Editing a nanobody against a Nitrospirota DNA methylase

The target is a DNA methylase from a Nitrospirota bacterium, possibly just one domain of it: MTDAERLLWLKICRKQLKGYQFYRQKIIGNYIADFYCPKAKLIIELDGGQHYSGERKWKDRVRDEYMRSMGIKVLRFSDKEIFRNLRGIIEEIWSYLYL

The starting nanobody, numbered sequentially and not by an antibody scheme, is: EVQLAESGGGLVEPGGSLRLSCAASGRTSSIVNMGWGRQAPGKQRELVATINKYGEAKYVDSVKGRFTISRDNAKNTVYLQMNSLKPEDTAVYYCNAIVLDDDLDLYESWGQGTQVTVSS

All structures and binding outcomes here come from computation, and none has been measured.

The first variant combines S30N, A57I, I98V and L106P, and predicted binding is enhanced. In CDR1, Asn30 hydrogen-bonds to the target's Arg87, which serine only grazed. In CDR3, Val98 keeps the target's Leu17 but gives up its Tyr98, while Pro106 keeps Trp94 and lets go of Leu17. Position 57 makes no lasting contact either way. The binder's Tyr54 and Glu56 also pick up Glu92 and Tyr96, respectively. No single edit can take the credit, and all four carry forward as the current lead.

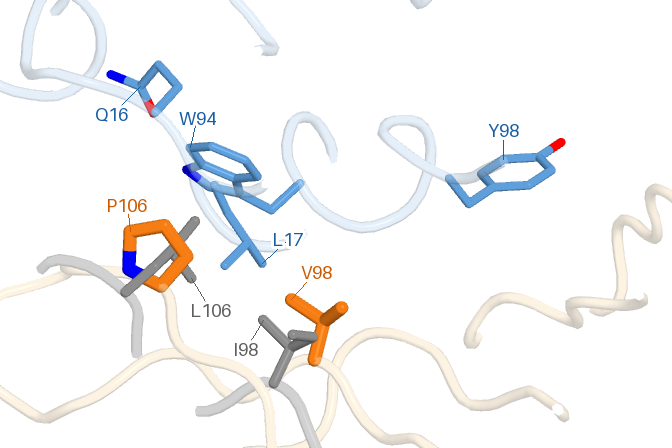
L106P and I98V near the target's Gln16, Leu17, Trp94 and Tyr98, with old side chains gray, new ones orange and target residues blue. Only one of the repeated predictions is pictured each time, with dashes for its possible hydrogen bonds; some don't hold up in repeat predictions, and the text doesn't count them.

With L104H, the modelled complex seems much more loosely bound. Leu104 in CDR3 rests against the target's Lys11, Leu86, Arg87 and Ile90, whereas histidine only brushes Arg87. The binder's Asn30 and Leu100 also lose their hydrogen bonds to that arginine. The two aliphatic residues and the carbon stems of lysine and arginine probably form a greasy patch that suits leucine better than a polar ring.

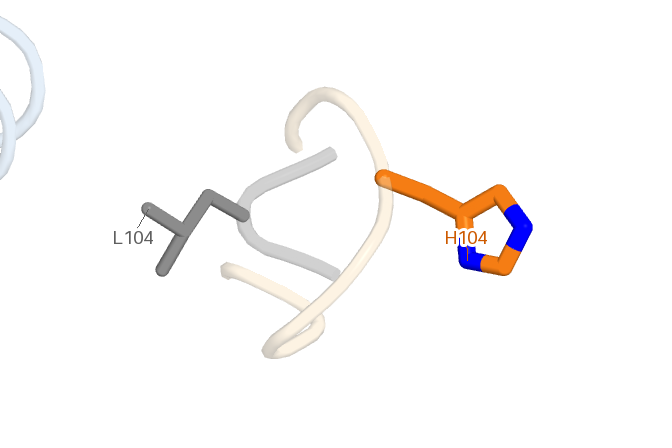
L104H, with the old binder overlaid on the new pose and no target residue near enough to draw.

Against the target, the V32Y variant is predicted to perform far worse than the current lead. Val32 in CDR1 nestles against the target's Glu91, Trp94 and Ser95. Tyrosine adds a hydrogen bond to the Glu91 backbone but loses Ser95, and the binder's Asn30, Thr50 and Asn52 lose contacts as others form. The ring is likely too big to lie against this helix without displacing its neighbours.

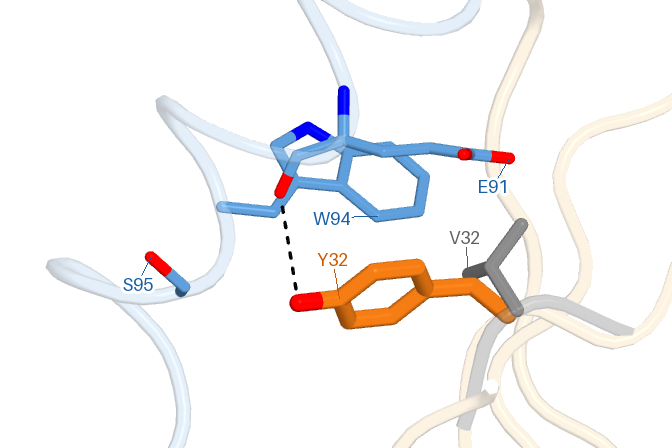
V32Y beside the target's Glu91, Trp94 and Ser95, with the old binder overlaid on the new pose.

Next come N33S, Y54R, D101E and D102N together, and computed binding is greatly diminished. Arg54 in CDR2 trades tyrosine's packing against the target's Glu92 and Ser95 for a salt bridge to Glu92. Ser33 retains only a faint touch on Tyr98, where asparagine skimmed Trp94, Ser95 and Leu97 too. Positions 101 and 102 meet Arg87 as before, while the binder's Leu104 loses Ile90. The blame cannot be assigned, but a new salt bridge does not rescue the set.

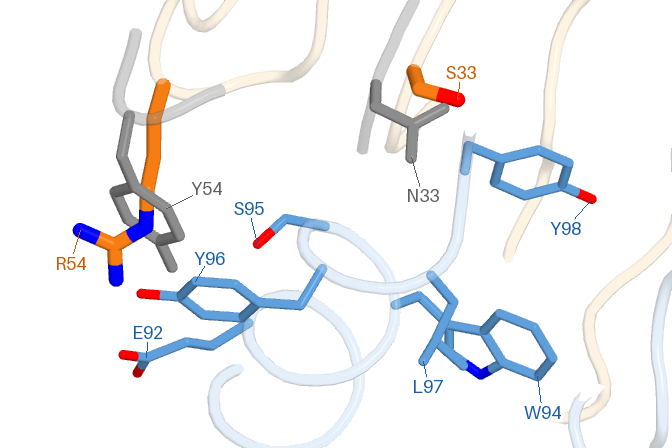
Y54R and N33S alongside the target's Glu92 and the stretch from Trp94 to Tyr98.

With K58A, the predicted complex seems more tightly bound. Lys58 in CDR2 lies against the target's Tyr98 and Leu99, and alanine keeps only Leu99. However, the binder's Asn33 gains a hydrogen bond to the Ser95 backbone, Asn52 reaches Leu99, and Pro106 takes over Leu17 from Val98. Removing a long, charged side chain may let the target's hydrophobic tail settle more comfortably. K58A joins the current lead.

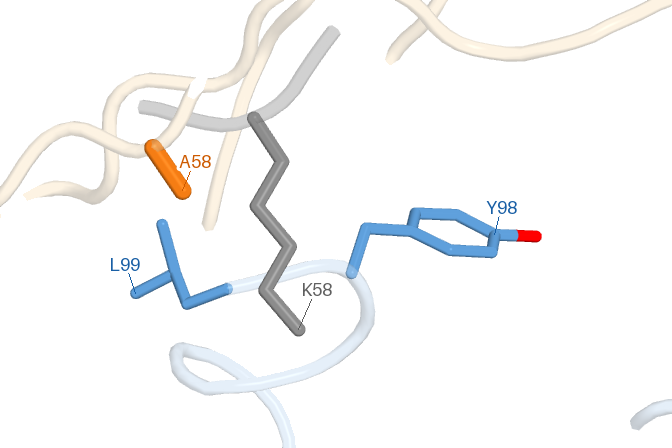
K58A next to the target's Tyr98 and Leu99.

The D105T variant is expected to perform on par with the current lead. Asp105 in CDR3 forms a salt bridge with the target's Arg14 and touches Gln16, while threonine holds no consistent contact. That ion pair seems to be worth little, as is common when water competes for both charges. Asp105 stays.

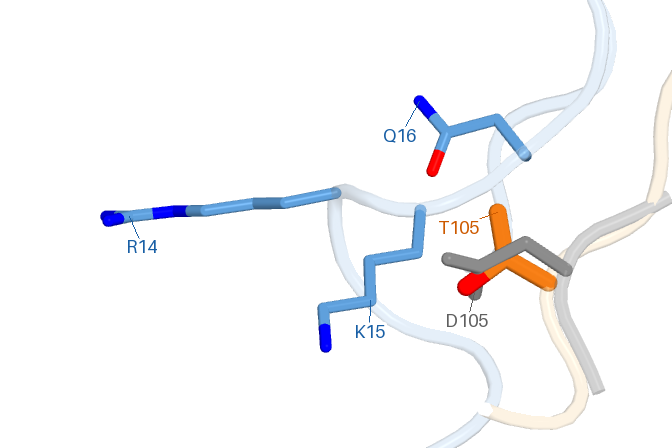
D105T near the target's Arg14, Lys15 and Gln16.

The next edit is N52G, which diminishes predicted binding. Asn52 in CDR2 sits against the target's Ser95 and Leu99. Glycine leaves only a marginal contact with Ser95, and the binder's Val32 loses that serine as well. Removing the side chain probably leaves a gap, and may also make the loop floppier.

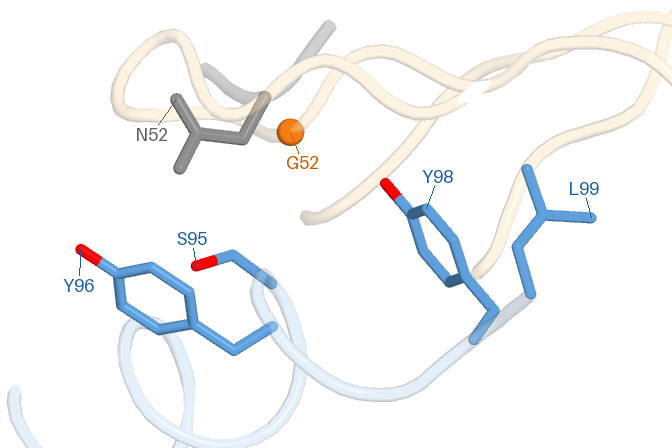
N52G by the target's Ser95, Tyr96, Tyr98 and Leu99.

With V32R, the complex is predicted to be much more loosely bound. Valine's fit against the target's Glu91, Trp94 and Ser95 gives way to a pose too uncertain to read contacts from. A nearby glutamate might look inviting for arginine, but this result and the tyrosine one both suggest that the site lacks room for a large residue.

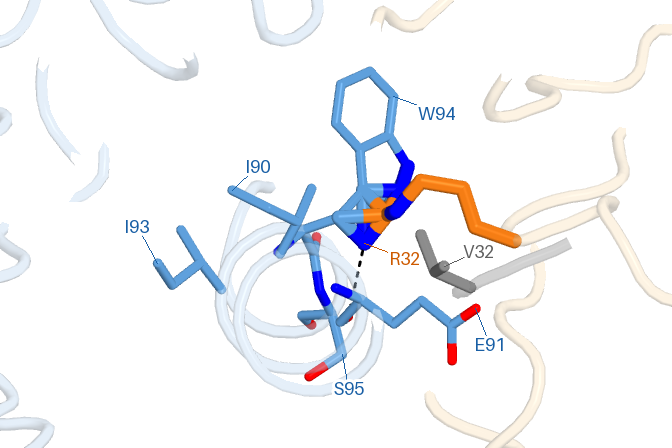
V32R among the target's Ile90, Glu91, Ile93, Trp94 and Ser95.

A variant carrying T50S, Y54M, E56K and P106I performs far worse than the current lead in the predictions. In CDR2, Ser50 hardly reaches the target's Tyr98 and Leu99, which threonine lay against, and Met54 gives up Glu92 and Ser95. Lys56 exchanges glutamate's hold on Tyr96 for a hydrogen bond to the Ser95 backbone. Ile106 keeps Leu17 and Trp94 but loses Gln16. The binder's Val32, Asn33 and Asn52 shed contacts too, so the damage is broad and cannot be pinned on one edit.

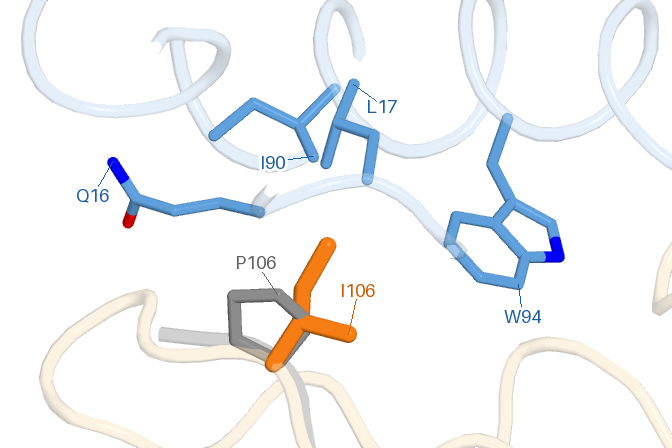
P106I near the target's Gln16, Leu17, Ile90 and Trp94, with the old binder overlaid on the new pose.

Here P106N is examined alone, and modelled binding is diminished. Asparagine still meets the target's Leu17 and Trp94 but not Gln16. The binder's Leu104 loses Ile90, and its Glu108 trades a hydrogen bond to Tyr98 for a salt bridge to Lys18. Proline may help by stiffening CDR3 while offering a nonpolar face to leucine and tryptophan, and an amide does neither.

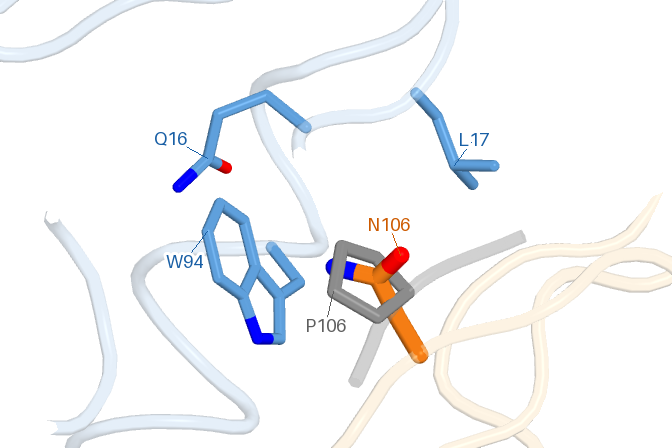
P106N against the target's Gln16, Leu17 and Trp94.

With K53R, E56I, A58K and E108D, the computed complex seems more loosely bound. Arg53 preserves lysine's salt bridge to the target's Glu91. Ile56 leaves Tyr96 for Tyr98, and the restored Lys58 again covers Tyr98 and Leu99. Asp108 in CDR3 abandons Tyr98 for Leu17 and a salt bridge to Lys18, and the binder's Leu47 and Thr50 lose Tyr98 too. Undoing K58A plausibly contributes, though the other edits may matter as well.

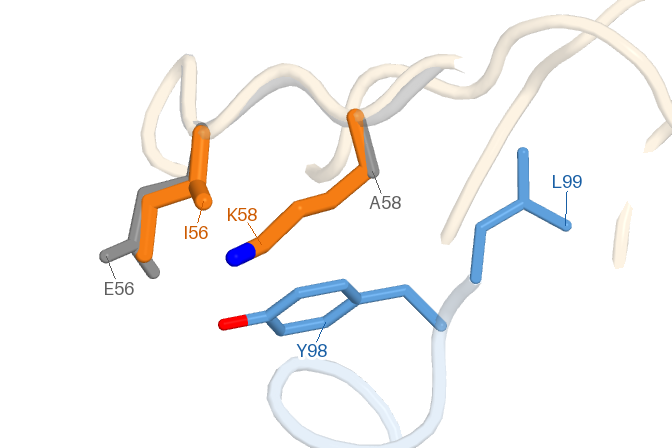
E56I and A58K near the target's Tyr98 and Leu99, with the old binder overlaid on the new pose.

Against the target, the E108M variant is predicted to do about as well as the current lead. Glu108 touches and hydrogen-bonds to the target's Tyr98, whereas methionine merely skims Leu17. Meanwhile, the framework's Leu47 picks up Leu99 as the binder's Asn52 releases it. The glutamate's hydrogen bond appears dispensable, but with nothing gained, Glu108 stays.

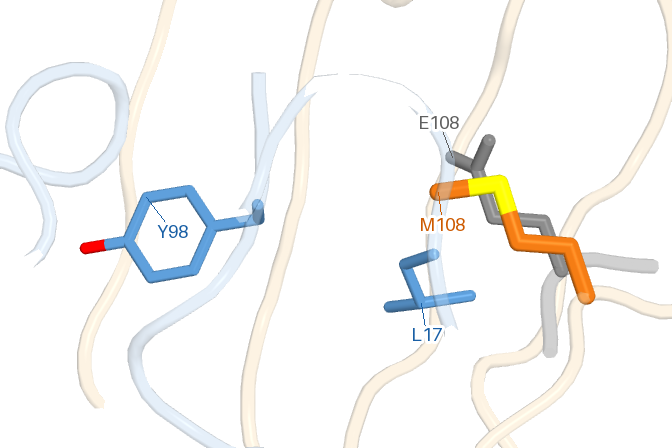
E108M near the target's Leu17 and Tyr98.

The next variant carries N33D, and predicted binding is sharply diminished. Asn33 in CDR1 hydrogen-bonds to the backbone of the target's Ser95 and Leu97, while the aspartate version yields no reliable placement. The shapes are nearly identical, so chemistry is the likely cause. Asparagine can donate hydrogen bonds to backbone carbonyls, whereas aspartate would face them with a negative charge and no donor.

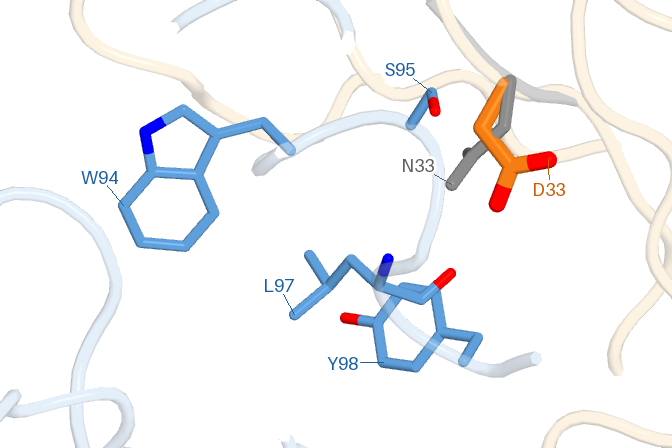
N33D by the target's Trp94, Ser95, Leu97 and Tyr98, with the variant overlaid on the earlier design's pose.

With T50I, the modelled complex seems less tightly bound. Thr50 fits against the target's Tyr98 and Leu99, yet the larger isoleucine makes only glancing contact with them. The binder's Leu47 loses Tyr98, and both Val32 and Asn33 lose contacts with Ser95, despite gains at Tyr54 and Glu108. Extra bulk may nudge the tail out of place. Serine also made poor contact here, although among other edits, so threonine looks about the right size.

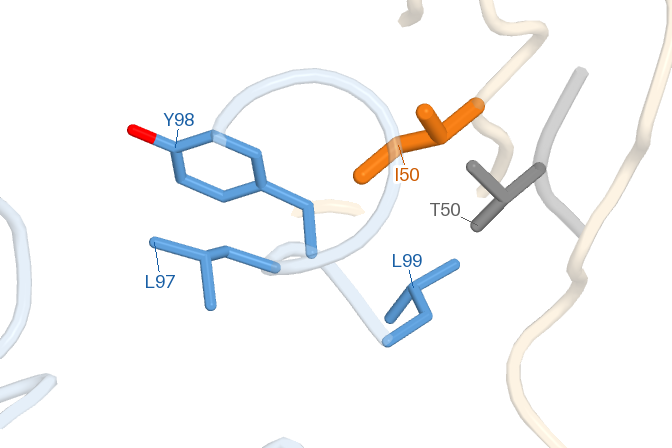
T50I beside the target's Leu97, Tyr98 and Leu99.

The D103P variant is expected to perform worse than the current lead. Asp103 in CDR3 hydrogen-bonds through its backbone to the target's Lys11. With proline the binder shifts position, and residue 103 instead touches Arg87 and makes a backbone hydrogen bond to Trp94. New contacts appear, including a salt bridge from the binder's Glu56 to Lys73, but Val32 loses Trp94, and Leu47 and Thr50 lose Tyr98. Proline's restricted backbone probably reshapes the loop unhelpfully.

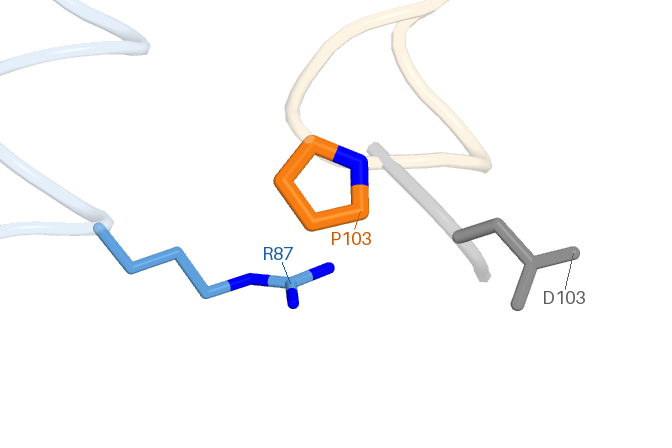
D103P near the target's Arg87, with the old binder overlaid on the new pose.

V32Y is now examined with Ala58 in place, and computed binding is greatly diminished. Where valine sits against the target's Glu91, Trp94 and Ser95, tyrosine this time gives no trustworthy binding pose. Seeing the same result in two backgrounds strengthens the inference that space here is tight.

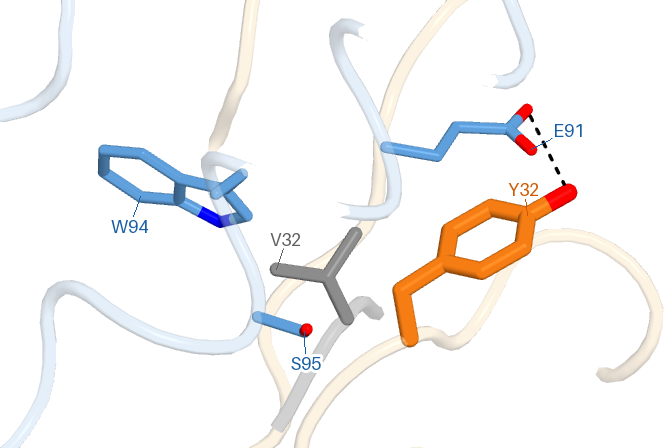
V32Y next to the target's Glu91, Trp94 and Ser95.

With P106K, the predicted complex seems far more loosely bound. Lysine keeps the target's Trp94 and hydrogen-bonds to the Lys15 backbone, but gives up proline's contacts with Gln16 and Leu17. The binder's Leu47 and Glu108 both lose Tyr98. Like asparagine, lysine lacks proline's rigidity and nonpolar character, and it also brings positive charge toward a region already holding the target's Lys11, Arg14 and Lys15, which may explain the larger drop.

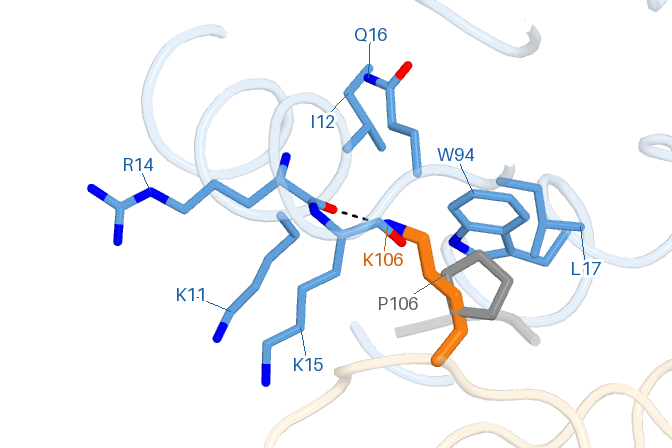
P106K among the target's Lys11, Arg14, Lys15, Gln16, Leu17 and Trp94.

Against the target, the L100I variant is predicted to perform better than the current lead. Leu100 in CDR3 lies against the target's Ile90, Glu91 and Trp94. Isoleucine keeps all of these and recovers the packing and backbone hydrogen bond with Arg87 that the starting design had. Branching closer to the backbone may seat the loop better on the helix without sacrificing hydrophobic surface. L100I is kept.

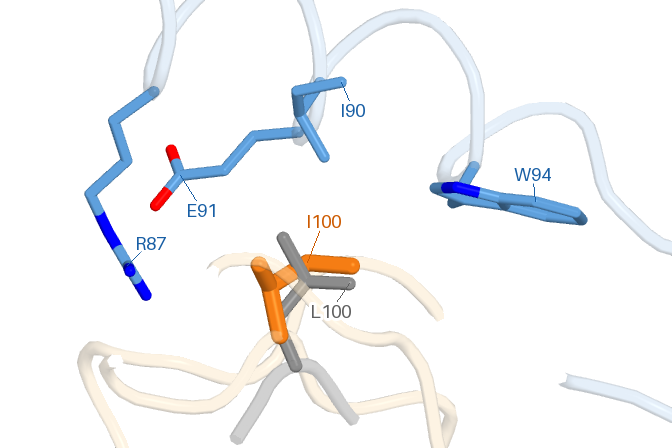
L100I against the target's Arg87, Ile90, Glu91 and Trp94.

The best design overall therefore carries S30N, A57I, K58A, I98V, L100I and L106P. It has a confidently modelled interface and is predicted to bind far better than the start.

Its sequence is: EVQLAESGGGLVEPGGSLRLSCAASGRTSNIVNMGWGRQAPGKQRELVATINKYGEIAYVDSVKGRFTISRDNAKNTVYLQMNSLKPEDTAVYYCNAVVIDDDLDPYESWGQGTQVTVSS

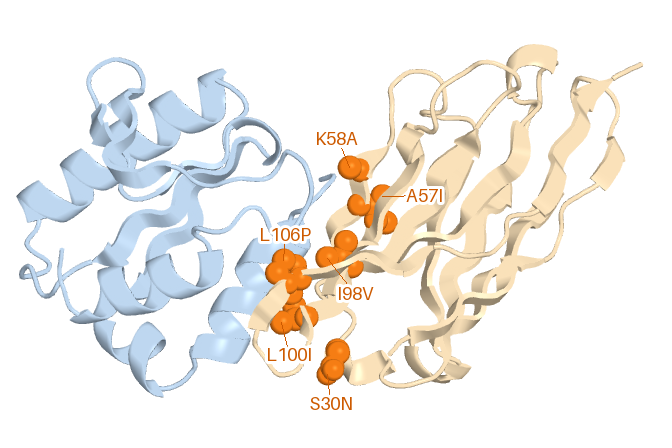
The final complex, with the target pale blue, the binder pale orange and side chains that differ from the start shown as orange spheres.

For this target, the predictions favor a close, largely nonpolar fit along the helix from Leu86 to Tyr96, extending to the Leu97 to Leu99 tail and the loop at Leu17. On the binder, that means a small valine at 32 against Glu91, Trp94 and Ser95, isoleucine at 100 against Arg87, Ile90 and Trp94, leucine at 104 over Leu86 and Ile90, and proline at 106 between Leu17 and Trp94. Around the tail they favor a neutral hydrogen-bond donor at 33, threonine at 50, asparagine at 52 and alanine over lysine at 58. Asn30, Lys53, Tyr54 and Glu56 add polar and packing contacts along the helix, though their individual value is untested.

The predictions argue against bulk at 32 or 50, negative charge at 33, glycine at 52, proline at 103, and polar or charged replacements at 104 and 106. Positions 105 and 108 look tolerant, and a new salt bridge or hydrogen bond seems a poor trade whenever it disturbs the central fit.